An antibody Fv against a Hyphomicrobiales NUDIX domain-containing protein

Target sequence: MSSPSPRPRLGVSVVIRRDEMVLLVQRGKPPYLGLWAFPGGGVEYGEALAVAAAREVREETGLTVDIGAVIDHAEILPGHESAGVGGHYVLVVFAARPTGGDLAAGDDAADARWFSAADLRSLEMTRDTNRILADLGMR

Starting Fv sequence: VH: QVQLVESGGGVVQPGGSLRLSCAASGFTFSKYLMHWVRQVPGKGLEWVAIIGDDGDDTYYADSVQGRFTISRDNSKKTLFLRMNSLRAEDTAVYYCAKFDKKSLSFDYWGQGTLVTVSS VL: DIQMTQSPSTLSASVGDRVTITCRASQGRGSLMAWYQQKPGKAPKLLIYKISNLHSGVPSRFSGSGSGTEFTLTITSLQPEDFATYYCQQHLYLFTFGQGTKVEIK

Co-folded model of the target and the binder:
Amino acid sequence: MSSPSPRPRLGVSVVIRRDEMVLLVQRGKPPYLGLWAFPGGGVEYGEALAVAAAREVREETGLTVDIGAVIDHAEILPGHESAGVGGHYVLVVFAARPTGGDLAAGDDAADARWFSAADLRSLEMTRDTNRILADLGMR
Amino acid sequence: QVQLVESGGGVVQPGGSLRLSCAASGFTFSKYLMHWVRQVPGKGLEWVAIIGDDGDDTYYADSVQGRFTISRDNSKKTLFLRMNSLRAEDTAVYYCAKFDKKSLSFDYWGQGTLVTVSS
Amino acid sequence: DIQMTQSPSTLSASVGDRVTITCRASQGRGSLMAWYQQKPGKAPKLLIYKISNLHSGVPSRFSGSGSGTEFTLTITSLQPEDFATYYCQQHLYLFTFGQGTKVEIK
């Protein structure tokens, strides 16, 4: 039996800041199950990136946001399966500002919380989340 | 009441193949990650594979990567493990396990099905 | 890879004893440690998740604690139904179990 050739999957991540805090979700699904990361997820066929970003934030956190600029990207390559990563993903990373809603972990998240820079120092997060937070001066 | 019932275990020779099944009931199967975990008789537990709730996002332990395939049929509420190129070290009781995303733990397990790989 | 080492491997105890089982991780994990109980011929049963939270229906004589790389399961007054094998488990990328601790009647 032959499978279709695998292709990179397109996704989005959203950096949401309020005051001196950043919003992260604890992943409830692979890849990186159980680690903290920015809210985000896959882009649906025919869906604009910013639309996907807002949709995923609402689905995972209950918040509404104004999506701003693309500020970074992340590549998740197929790797050692013991690391919890078996797929190939390209993520477009947006900045966003919260505009409403009540924070609650939803769909694919085990938890969702605001973190200060101090809180982040002991938090187990994905490598790219750690990198992006460091670039933002929060690590 | 959550129930998971494994089947399809048996005796095979090295290099052989088997397909395990796990019938699920008592919960909305399509909303949950599912796993296989195995245990060599008299030994400890070893995680084998995970599958996402929609059948995407499969991951495997190094010891079975490339030989085992996890799949699911949400309409039939059934989890599968196809095992190819079986080796003596694959001899174990295979458990189907439900994963709870809030506790991040295996909250319900089946009773297991024994796979014996021997010449 | 992350390795989980339990101690002791076997523990002999009497009803009423306080029992402590230790699990050491090769790397620190924060909040993702769980404990399971398994009786012969039966599937494992979740006792404790996220270090110290009792799963529904687990008696309060069970408790979990720890931080960094060292975690413990304590039974404060061992009962006849507690003679079993106990496994610690954590995940960061994948799911890793300790080798188990068998608690036997003395």

The site centred on target residues Q26 to L35, flanked by S82 to Y89 and D107 to D111, with R9 and E124 nearby. It offered nonpolar surface at P30, L33 and L35, and opposite charges at K29 and D108. Residues are numbered sequentially along each chain, not by an antibody convention.

All structures and effects described here were computed, not measured. Each mutant was built from, and compared with, the best design so far, called the incumbent.

1. Heavy-chain D53G removed an aspartate that formed a salt bridge with target K29 but lay close to the like-charged target D108. Against the incumbent, the mutant tied on predicted affinity and was set aside. Glycine made no steady contact, and heavy-chain D57 took over the bridge to K29. That substitution, with relief of the repulsion, may have offset the loss.

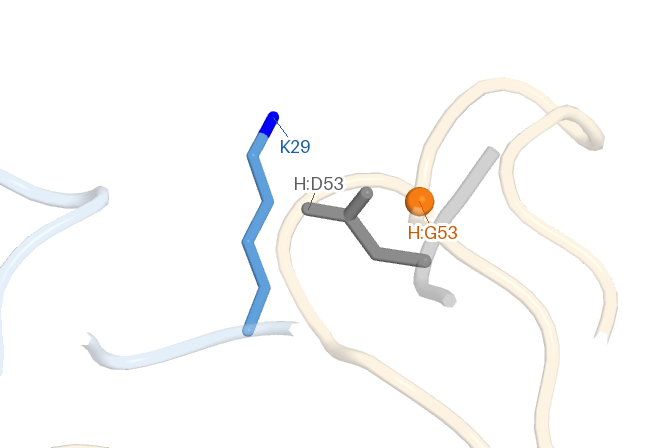
Heavy-chain D53G beside target K29, with the old side chain in gray, the new in orange and the target in blue. Here and below, any dashes link polar atoms that lie close in one sampled model; some don't hold up in repeat predictions, and the text doesn't count them.

2. Heavy-chain Y59V and L104H replaced a tyrosine resting on target P30, V85 and G86 and a leucine against target Q26 and A110. Predicted binding held steady, and the incumbent stayed. V59 met target P30 and G84, while H104 met L33 and A110. Both still packed, which may explain the tolerance.

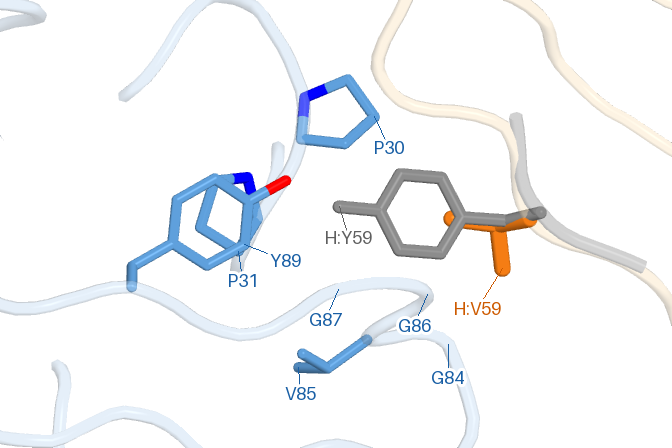
Heavy-chain Y59V with target P30, P31, G84 to G87 and Y89.

3. Heavy-chain L33Y and F99H were combined with light-chain Y93R. On the target, the leucine had touched K29, P30 and L33, the phenylalanine L33, and the tyrosine L35, S82 and A83. Given these mutations, predicted binding rose, and the mutant became the incumbent. Y33 lay on target K29 and P30, and H99 hydrogen-bonded to the backbone of target G28. R93 kept the contact with target L35 and formed a backbone-to-backbone hydrogen bond with target L33. The new bonds plausibly fixed this stretch of the target in place, though no single mutation could be credited.

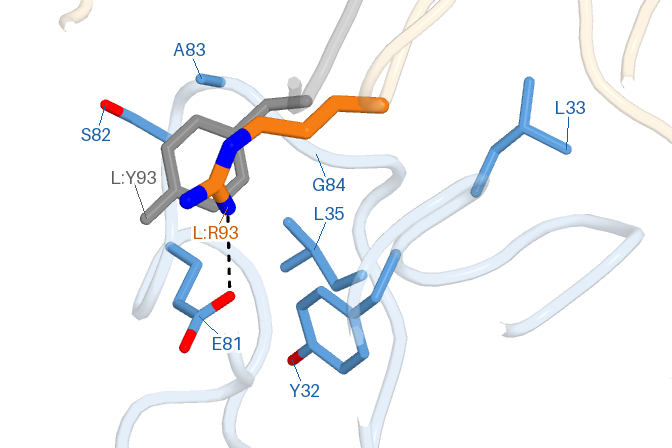
Light-chain Y93R with target Y32, L33, L35 and E81 to G84.

4. Heavy-chain I50L altered a residue packed on target P30, and light-chain L32D one that only grazed target Q26 and G34. The result was a predicted loss of affinity, and both were discarded. D32 hydrogen-bonded to Q26, but L50 scarcely reached P30, and light-chain R93 lost its backbone bond to target L33. The new polar contact apparently did not repay these losses.

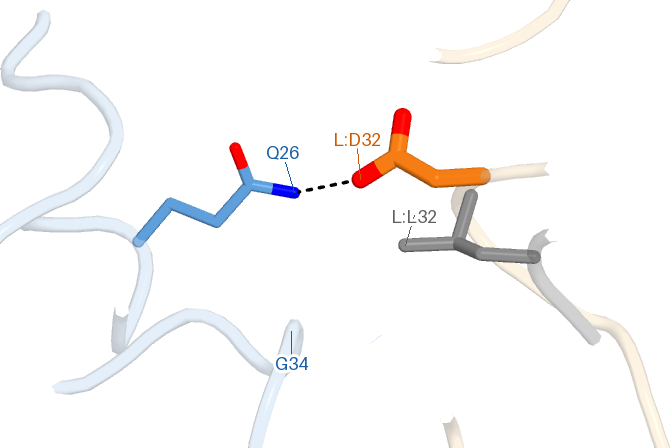
Light-chain L32D with target Q26 and G34.

5. Heavy-chain H99L came with light-chain R93T and L94M. H99 and R93 had bonded to the target backbone at G28 and L33, while L94 had rested on target A83. With these swapped in, the Fv was predicted to be a weaker binder, and the incumbent stood. L99 packed on target L33, T93 on A83, and M94 brushed A83 and G84. Both backbone bonds were gone, suggesting that nonpolar contact was a poor substitute for them.

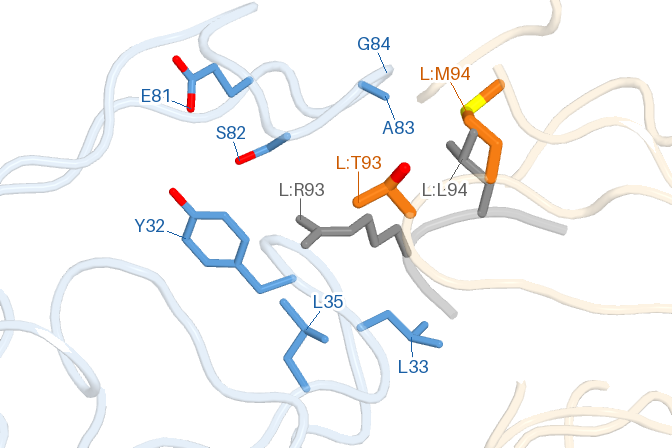
Light-chain R93T and L94M with target Y32, L33, L35 and E81 to G84.

6. Heavy-chain K101S and L104M were made together. The lysine had packed on target G28, K29 and D108, forming a salt bridge with D108 while crowding the like charge of K29. The leucine had touched target G28, L33, G34 and A110. The mutant beat the incumbent on predicted affinity and replaced it. S101 retained G28 and D108, and M104 retained G28, L33 and A110. Removing the repulsion may have outweighed the lost bridge, or flexible methionine may have fitted better.

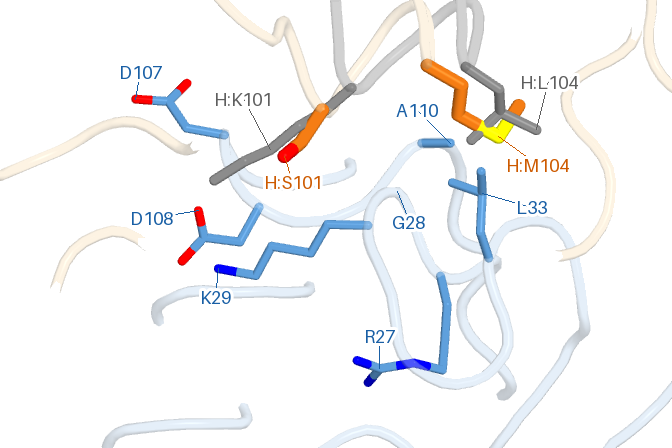
Heavy-chain K101S and L104M with target R27 to K29, L33, D107, D108 and A110.

7. Heavy-chain D57N neutralised an aspartate that formed a salt bridge with target R9 and a hydrogen bond with target Y89. Light-chain L94F enlarged a residue barely reaching target L33 and G84. Modelled binding was essentially unchanged, and neither was kept. N57 preserved the bond to Y89, and F94 remained peripheral. The bridge to R9 therefore seemed dispensable.

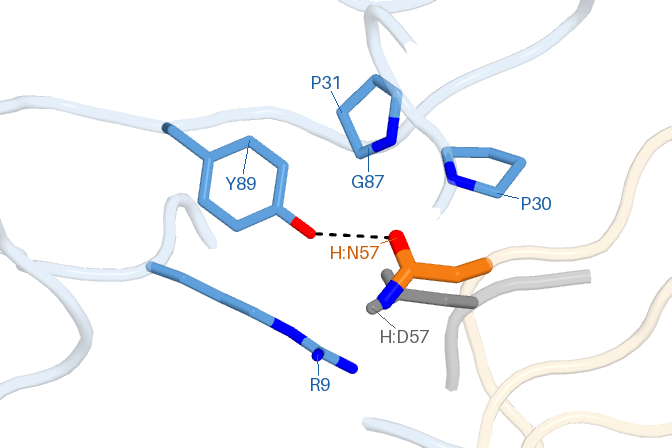
Heavy-chain D57N with target R9, P30, P31, G87 and Y89.

8. Heavy-chain Y33R replaced the ring lying on target K29 and P30, and light-chain H91N changed a residue skimming target L33. Predicted binding dropped, leaving the incumbent in place. R33 formed a salt bridge with target D108, but left P30 and brought its positive charge against K29. N91 stayed marginal, so position 33 was the likelier cause.

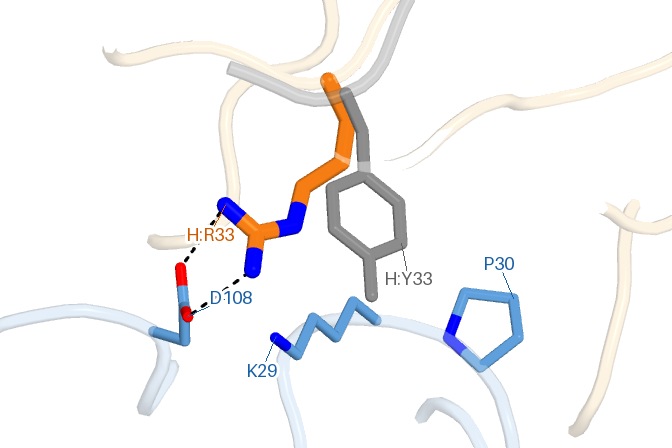
Heavy-chain Y33R with target K29, P30 and D108.

9. Heavy-chain M104E put a carboxylate where methionine had packed on target G28, L33 and A110. A large loss of affinity was predicted, and the mutant was rejected. E104 formed a salt bridge with target K29 and still touched G28, but abandoned L33 and A110. Heavy-chain H99 also lost its bond to G28, and heavy-chain Y33 its contact with P30. A charge probably cost too much to desolvate in this nonpolar spot, and appeared to unsettle its neighbours.

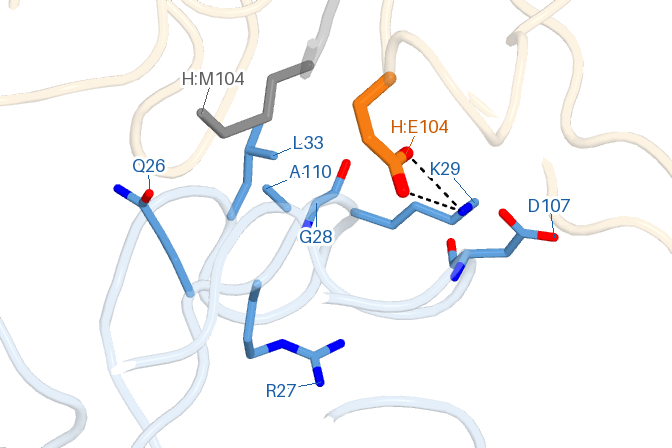
Heavy-chain M104E with target Q26 to K29, L33, D107 and A110.

10. Heavy-chain Y33K exchanged the tyrosine on target K29 and P30, while light-chain R29Y replaced an arginine in faint contact with target E124. These swaps gave a far weaker binder in the prediction and were not retained. Like arginine before it, K33 bridged to target D108, crowded K29 and lost P30. Y29 hardly touched E124. The repeated pattern pointed to a poor site for a cation, although the light-chain mutation may have contributed.

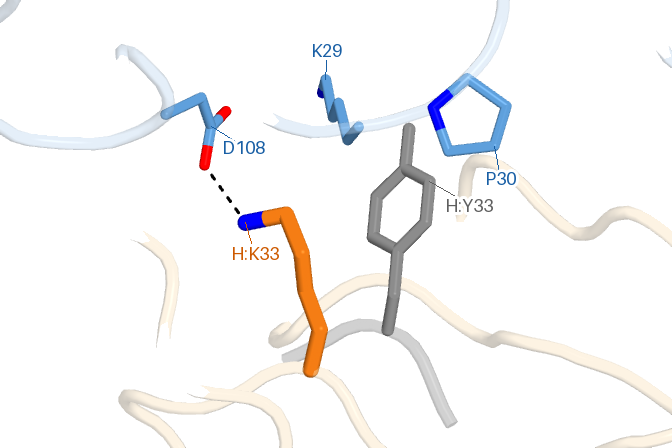
Heavy-chain Y33K with target K29, P30 and D108.

11. Heavy-chain I50W and Y59G changed an isoleucine on target P30 and a tyrosine on target P30, G84 and V85. Against the incumbent, predicted affinity was level, and the pair was left behind. W50 covered target P30, P31 and G84 and hydrogen-bonded to the G84 backbone, whereas G59 only grazed G84. One ring seemed to take over the work of the other.

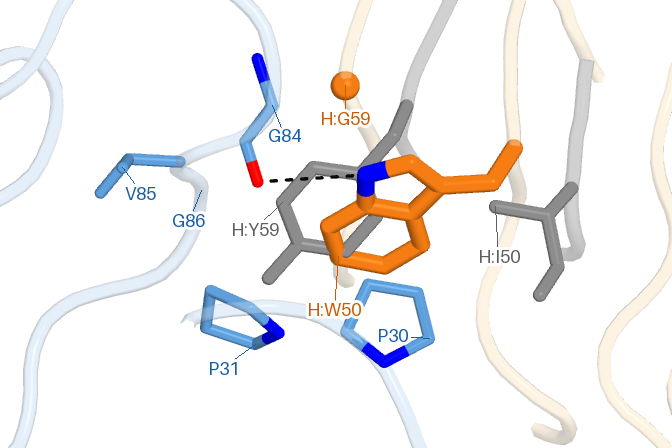
Heavy-chain I50W and Y59G with target P30, P31 and G84 to G86.

12. Heavy-chain S101Y enlarged a serine that touched target G28 and D108. Predicted binding improved, and this mutant became the incumbent. Y101 kept those contacts and added target K29. The ring probably recovered the packing that lysine had once supplied, without its repulsion, and here the gain belonged to a single mutation.

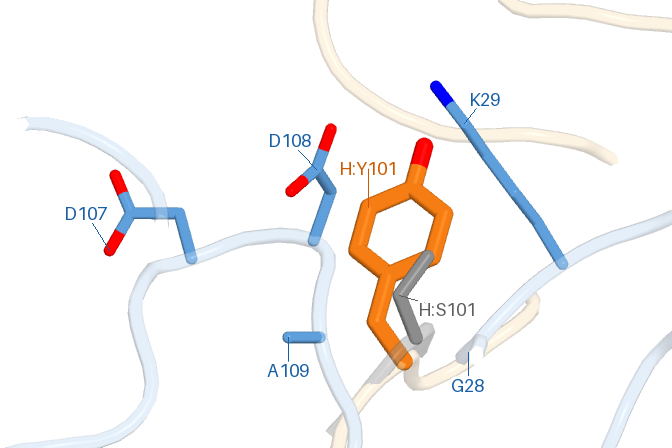
Heavy-chain S101Y with target G28, K29 and D107 to A109.

13. Heavy-chain T58K changed a residue with no steady target contact. Computed binding stayed level, and threonine was retained. K58 just reached target V85 and G86, and heavy-chain Y60 gained a backbone-to-backbone hydrogen bond with target A83. The contacts did not explain why that bond brought no benefit.

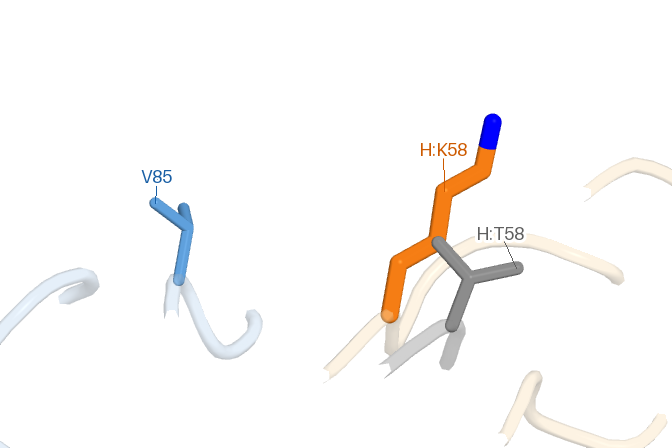
Heavy-chain T58K with target V85.

14. Light-chain S31T added a methyl group to a residue lacking any steady hold on the target. The prediction was parity, so the incumbent remained. T31 likewise made no lasting contact. Light-chain R93 gained a salt bridge with target E81, apparently of little value.

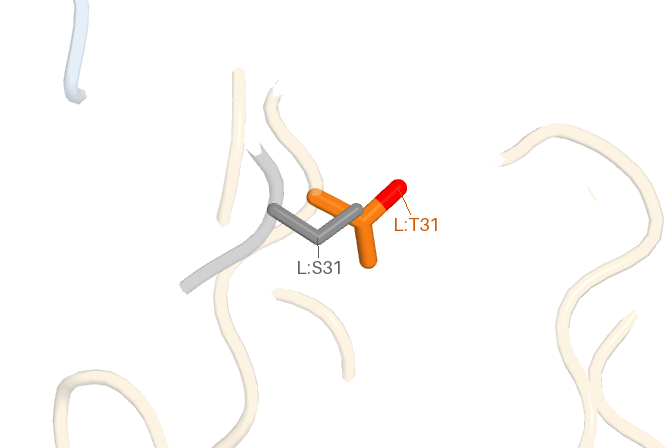
Light-chain S31T, with no target residue near enough to be drawn.

15. Heavy-chain Y33L restored the starting leucine in place of the ring on target K29 and P30, and heavy-chain I50F enlarged another residue on P30. With both swapped in, the Fv was expected to bind more weakly, and they were dropped. F50 packed on target P30 and V85, but L33 merely brushed K29, and heavy-chain Y59 lost P30. The result fitted a preference for tyrosine at 33, without isolating it.

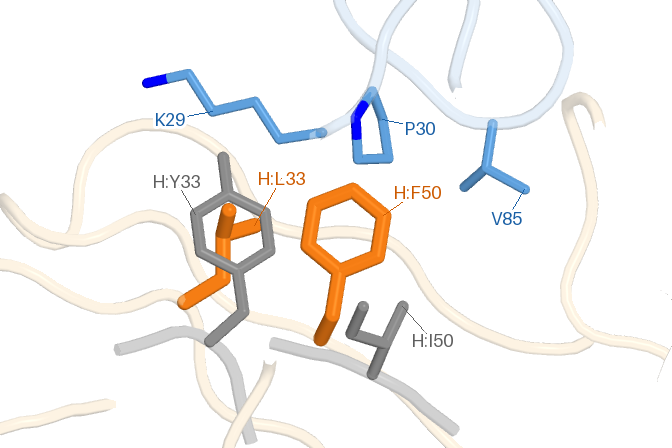
Heavy-chain Y33L and I50F with target K29, P30 and V85.

The best design was mutant 12, carrying heavy-chain L33Y, F99H, K101Y and L104M with light-chain Y93R. It was predicted to bind far better than the starting Fv, through a confidently modelled interface.

Final Fv sequence: VH: QVQLVESGGGVVQPGGSLRLSCAASGFTFSKYYMHWVRQVPGKGLEWVAIIGDDGDDTYYADSVQGRFTISRDNSKKTLFLRMNSLRAEDTAVYYCAKHDYKSMSFDYWGQGTLVTVSS VL: DIQMTQSPSTLSASVGDRVTITCRASQGRGSLMAWYQQKPGKAPKLLIYKISNLHSGVPSRFSGSGSGTEFTLTITSLQPEDFATYYCQQHLRLFTFGQGTKVEIK

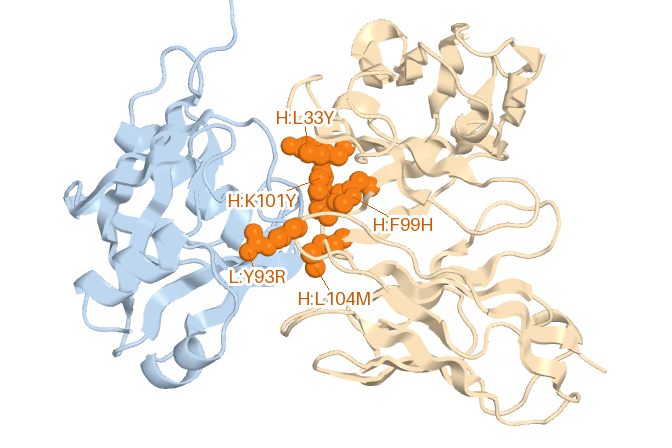
The final complex, with the target in pale blue, the Fv in pale orange and the side chains that differ from the start as orange spheres.

The predictions favored a binder that gripped target G28 to L35 through packing and backbone hydrogen bonds. In the heavy chain, this meant tyrosine at 33 over target K29 and P30, tyrosine at 101 against G28, K29 and D108, and an uncharged residue such as methionine at 104 against L33 and A110. The preferred designs also bonded heavy-chain H99 to the backbone of target G28, and the backbone of light-chain R93 to that of target L33. Heavy-chain 50 and 59 supplied nonpolar cover for target P30 and could trade bulk, while heavy-chain 53, 57 and 58 and light-chain 31 tolerated the changes tried.

The predictions disfavored cations beside target K29, a carboxylate at heavy-chain 104, and mutants that gave up the backbone bonds. No new salt bridge came with a predicted gain when it displaced packing.